A phenylalanine on a strand of the target, flanked by methionine and leucines and ringed by charged side chains, marked this site on shikimate kinase from an unclassified Candidatus Omnitrophota. An 86-residue helical minibinder was set against it, and each round mutated the baseline, the best design up to that point. Every structure and effect described here was predicted, and none rests on a binding measurement.

Target sequence: MNRNIILIGFMGAGKTVAANELAKRLKRMVFSTDLLIEQKEGKSIAEIFKVNGEDYFRRQEEAVVADLSKKDNLIIDCGGGVFLNPKNRKSLKKNGLTFYLAASPEVVHQRTRNSRQRPLLNTSDPKKVIKDLLAKREQFYKQADHTIDTDGKTNEQVCNEIEEILSHG

Starting binder: MLSKKEKKEEKKALKEAKKLLKEKKYAEAKLIAQELIFKFGDKGSPEVDEVYDEVIKASNEYDNPEMRKVKRKLYFKLYDKYIKKN

The two are predicted to dock like this:
């Protein structure tokens, strides 16, 4: 039985790119919490927030996390809000090893500046929004079992660090 | 080693993934590639890894609202198969 590998962090931290590489290396399925919620709702996240509200989205997020946490041997690509909820943190840690992929506000901004699918960044000053959200969220992300600093690293290097940690156990 | 049946399944899936790549149906190709890596990544041909890498690169490079809609529809098939089914 292999514990789940759980990737957490802000948008633009490289979670999805790392998840796909780890899937290849470890021969595991990847599930994205955000994509599963969109699937279940038949709408984009932006639409869910607009129509149903954030509280509704967080309840769907909690349900998806609970479902995934009952399985083993997965790679779970968590949406940026997952780890803010202590119930999700508890569920994910019970059968998984959690990795916070940390990126500076500058790196996040660079990686996300051309994306229109991220409504929180659709503002006149997206760098300030990123910095403020990261500052608010960091205390929760650092509750992960491991932090991987991603600034200045390739995806290969990030995944090597994760695998090294997995080998120690 | 893969069984005779598994080798046939692997070859069929590789062929389909490559076809979908040529047709620029990257969301569909990604679905097949994820299963290829999961089922055959350890014991299959090196081509499984190569096709997976190409599909992931294309899927990330051409990510757009229409493709995300297709990804949403197809992604649930994997969830049903591997998470909800007991």

## Round 1: R72->Q

Binder R72, on helix 4, lay against target E38 and Q39, with a salt bridge to E38 and a backbone hydrogen bond to Q39. The R72->Q mutation compromised predicted affinity. The variant could not be placed reliably, but the shorter, neutral glutamine probably could not replace arginine's reach and charged guanidinium tip.

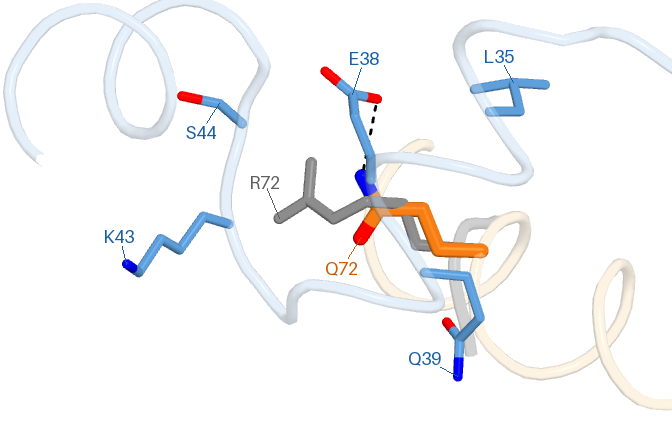
R72->Q near target L35, E38 and Q39, with the old side chain gray, the new one orange and target residues blue. Only one of the repeated predictions is pictured each time, with dashes for its possible hydrogen bonds; the description keeps to bonds found in a majority of the models.

## Round 2: K73->E

Next along the helix, binder K73 made a backbone hydrogen bond to target Q39. Predicted binding after K73->E was weaker, and the binding pose was uncertain. A backbone bond does not explain a side-chain preference, though negative charge may have been unwelcome near target E38.

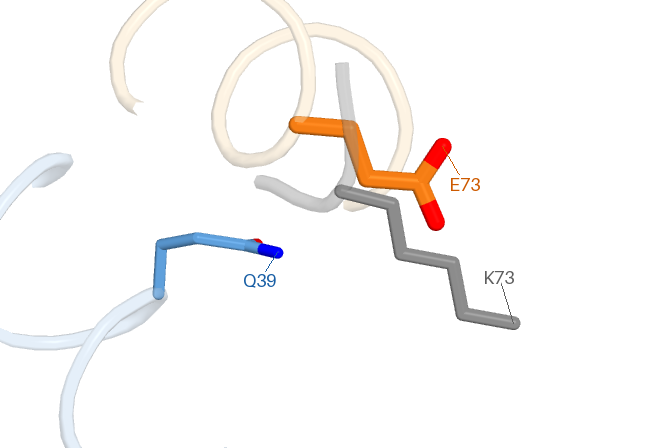
K73->E beside target Q39.

## Round 3: Y75->Q

Binder Y75, on helix 4, hydrogen-bonded to the backbone of target V30, F31 and S32 and rested on F31, L35 and L36. For Y75->Q, computed binding was higher, and this became the baseline.

Glutamine kept the packing and the bonds to V30 and S32. Its flexible amide, both donor and acceptor, may have suited the exposed strand better than a rigid ring. Elsewhere, binder K30 gained a hydrogen bond to target N20 and binder F76 reached target K40, while losses included the salt bridge from binder K84 to target D67.

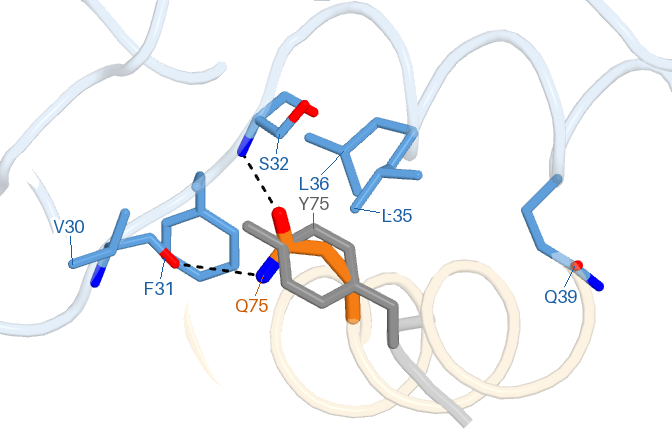
Y75->Q with target V30, F31, S32, L35 and L36.

## Round 4: I37->Y

In the new baseline, binder I37 on helix 2 leaned on target K27. The I37->Y mutation boosted predicted affinity and was carried forward. Tyrosine covered both K24 and K27 of the target, plausibly because a broad ring lies well along the hydrocarbon stems of lysines. Binder D53 also lost its close like-charge approach to target E21, although binder Q75 gave up its bond to target V30.

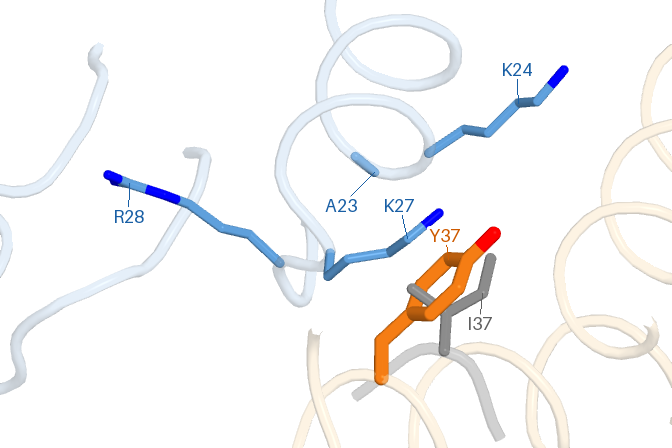
I37->Y beside target K24 and K27.

## Round 5: Y52->F and D53->S

On helix 3, binder Y52 touched target N20 and K24 and hydrogen-bonded to the N20 backbone, while binder D53 formed a salt bridge with K24. Modelled binding after Y52->F and D53->S was stronger, and both joined the baseline.

F52 lost the hydrogen bond but added target A23 to its packing, S53 hydrogen-bonded to target K24, and binder I56 also settled against that lysine. Closer nonpolar packing may have outweighed the lost polar interactions, but neither mutation was tested alone.

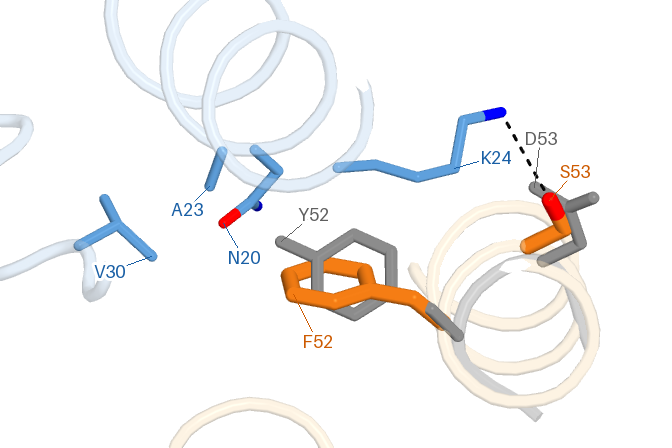
Y52->F and D53->S with target N20, A23 and K24.

## Round 6: Y79->L

Binder Y79, on helix 4, nestled among target F31, L36, D67 and L68 and hydrogen-bonded to D67. For Y79->L, predicted binding was much lower. Leucine reached only L36, and binder L78 lost touch with target M29. Tyrosine seemed to serve twice here, filling a hydrophobic patch with its ring and meeting the acid at the rim with its hydroxyl.

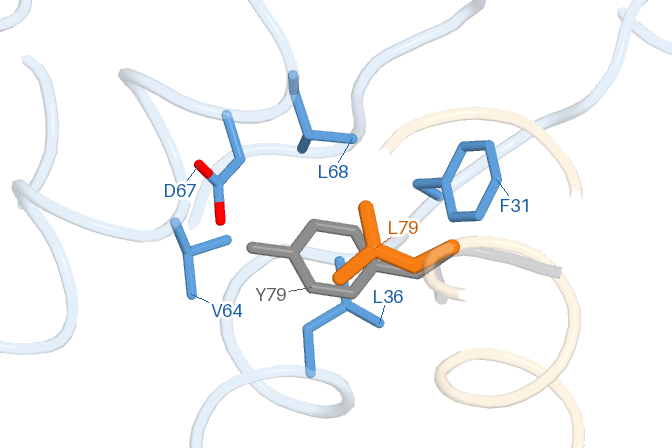
Y79->L among target F31, L36, D67 and L68.

## Round 7: D49->W

Binder D49, on helix 3, formed a salt bridge with target K27. The D49->W mutation severely compromised computed affinity, leaving no dependable pose. Losing the acid beside a lysine-rich surface, or crowding it with a bulky indole, could each have been responsible.

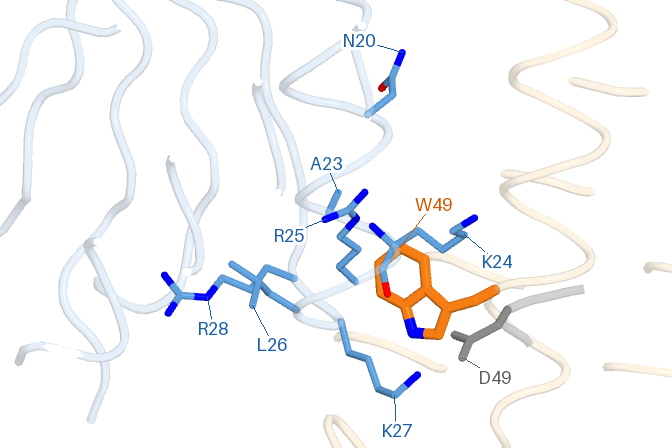
D49->W overlaid on the baseline pose, near target K24, K27 and R28.

## Round 8: I83->V and K84->E

Near the end of helix 4, binder I83 contacted target F31, D67, L68, K71 and L74, while binder K84 only grazed D67. Predicted binding after I83->V and K84->E was far weaker.

The shorter valine no longer reached target L74. E84 gained a salt bridge to target K40 but sat close to the like-charged D67. Poorer filling and repulsion were both plausible causes, and this round could not separate them.

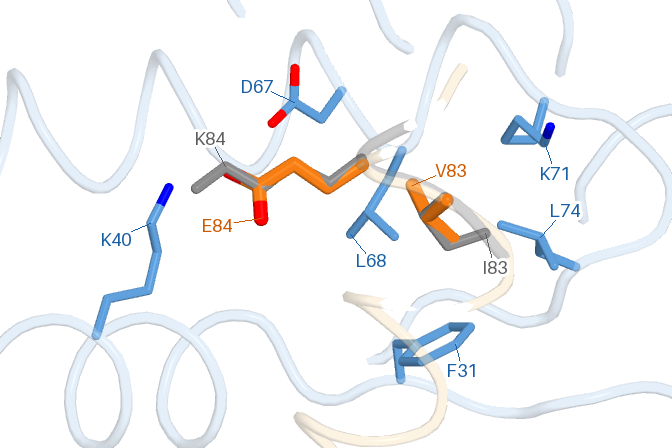
I83->V and K84->E with target F31, K40, D67, L68 and L74.

## Round 9: G44->S and R72->K

Binder G44, in a loop, had no stable contact with the target, and binder R72 now lay along target L35, E38 and Q39, still salt-bridged to E38. For G44->S with R72->K, modelled binding was lower. Serine just brushed target K27, and lysine kept arginine's partners, so the contacts offered no clear explanation.

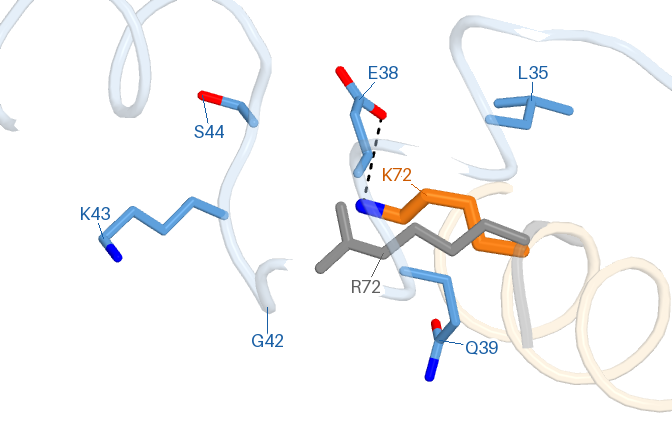
R72->K with target L35, E38 and Q39.

## Round 10: R72->W

The baseline still held binder R72 against target L35, E38 and Q39. The R72->W mutation sharply compromised predicted affinity. Tryptophan hydrogen-bonded to E38 and spread onto target G42, K43 and S44, but gave up L35 and the salt bridge. Touching more of this polar loop apparently did not compensate for losing arginine's particular fit.

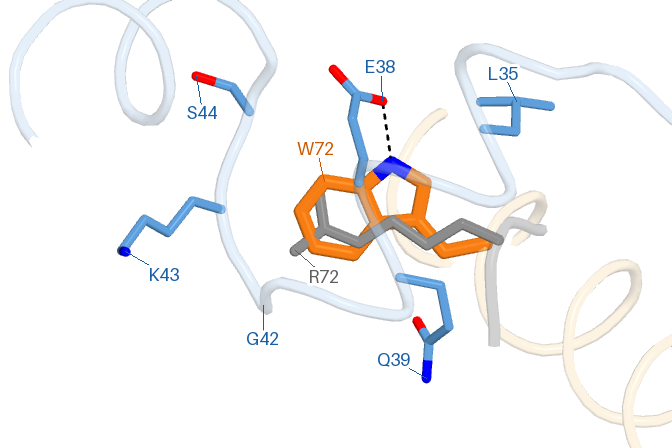
R72->W with target E38, Q39, G42, K43 and S44.

## Round 11: G44->S

Binder G44, with no lasting target contact, was now mutated alone. Computed binding after G44->S was about the same, and the baseline kept glycine. Serine again only skimmed target K27, probably too lightly to matter. This pointed toward R72->K as the liability in round 9.

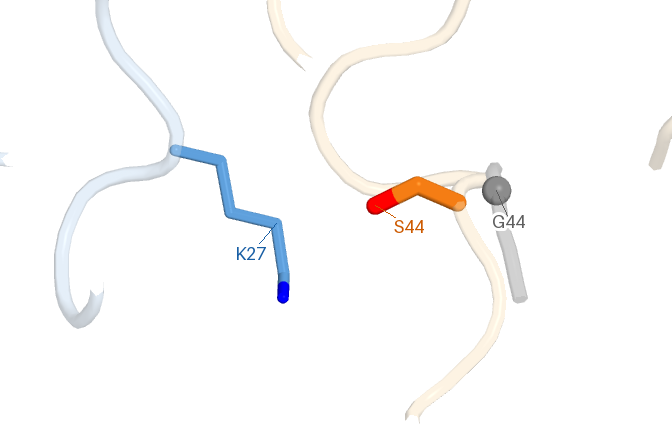
G44->S near target K27.

## Round 12: Q34->N and R68->Y

Binder Q34, on helix 2, hydrogen-bonded to the backbone of target V30. Binder R68, on helix 4, lay on target L35 and formed a salt bridge with E38. For Q34->N with R68->Y, predicted binding was much lower, and no trustworthy pose emerged. Asparagine may have fallen short of the strand, and tyrosine lacked the charge to pair with E38, but their shares of the loss remained unknown.

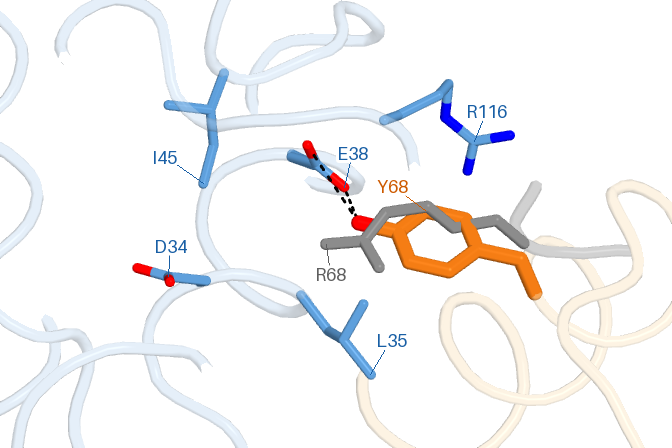
R68->Y near target D34, L35 and E38.

## Round 13: L78->V and Y82->F

On helix 4, binder L78 sat against target M29 and F31, and binder Y82 against M29. The L78->V and Y82->F mutations together greatly compromised modelled affinity, and the binder's placement became uncertain. Valine is shorter and less suited to helices than leucine, while phenylalanine lacks tyrosine's hydroxyl, so either could have contributed.

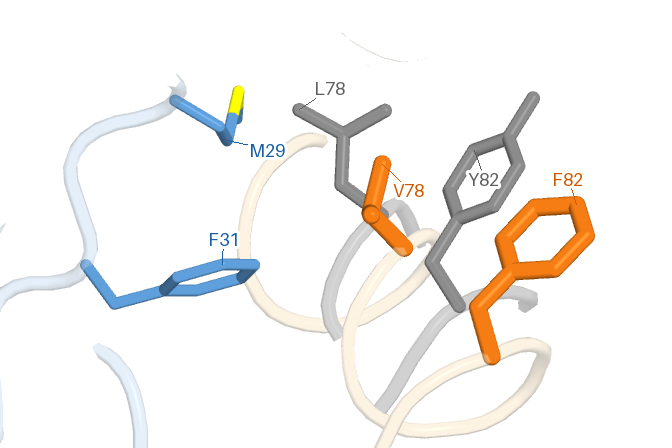
L78->V and Y82->F beside target M29 and F31.

## Round 14: Y82->F

Binder Y82, resting on target M29, was next changed by itself. Predicted binding after Y82->F was far weaker. Phenylalanine still met M29, so the contacts did not explain why the hydroxyl mattered. Since this mutation alone caused a large drop, round 13 could not establish that L78->V was harmful.

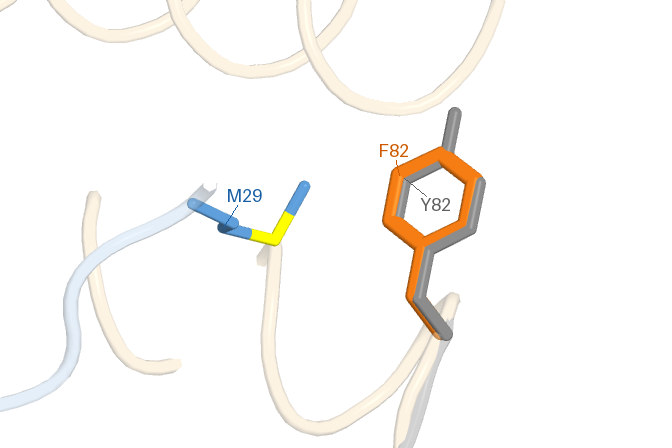
Y82->F against target M29.

## Round 15: R72->K

Binder R72, packed along target L35, E38 and Q39 and paired with E38, was this time replaced by lysine alone. For R72->K, computed binding was much lower, a larger drop than with G44->S alongside.

Lysine retained the packing and salt bridge, leaving the loss unexplained by contacts. Glutamine, tryptophan and lysine had all fared worse here, suggesting that the position needed the flat guanidinium group and its hydrogen-bonding geometry as well as positive charge.

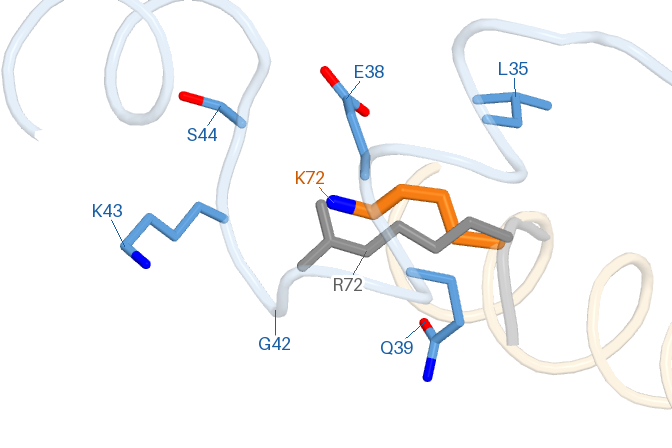
R72->K alone, with target L35, E38 and Q39.

## Round 16: F38->Y

Binder F38, on helix 2, rested against target M29. The F38->Y mutation spared predicted affinity, with no clear gain, so the baseline kept phenylalanine. Tyrosine made the same contact, and its hydroxyl found no target partner, which probably explained the small effect.

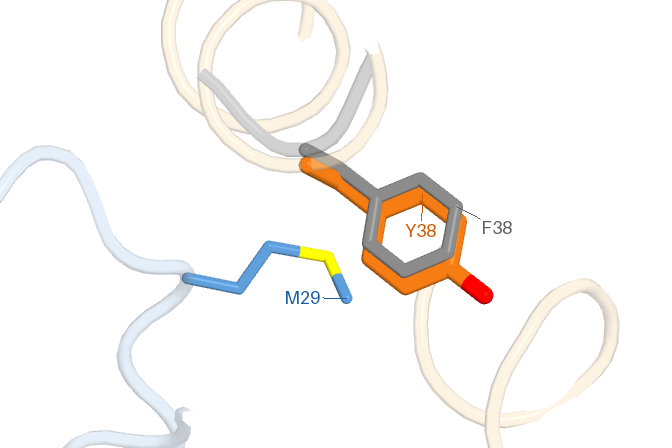
F38->Y against target M29.

## What the predictions favored

The best design was the baseline from round 5, carrying Y75->Q, I37->Y, Y52->F and D53->S. Its predicted binding was far better than that of the starting binder, and its interface was modelled with confidence.

Final binder: MLSKKEKKEEKKALKEAKKLLKEKKYAEAKLIAQELYFKFGDKGSPEVDEVFSEVIKASNEYDNPEMRKVKRKLQFKLYDKYIKKN

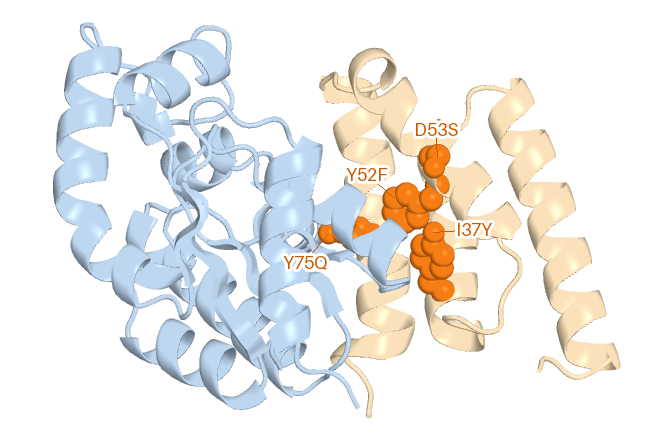
The final complex, with the target pale blue, the binder pale orange and the mutated side chains as orange spheres.

Helix 4 carried much of the interface. Over the target's hydrophobic patch of M29, F31, L36 and L68, the predictions favored tyrosine at binder 79, bonded to target D67, and tyrosine at 82, with binder L78 and I83 packed alongside. They preferred glutamine to tyrosine at binder 75, facing the strand backbone, and arginine at 72 beside target E38, which binder R68 also engaged.

Around target N20, K24 and K27, the predictions favored tyrosine at binder 37, the pairing of F52 with S53, and aspartate at 49. Binder 38 accepted either phenylalanine or tyrosine, and 44 either glycine or serine.

They disfavored leucine at binder 79, tryptophan at 49, glutamate at 73, and the pairs V83 with E84 and N34 with Y68. Even the conservative swaps R72->K and Y82->F carried large predicted costs while keeping their contacts.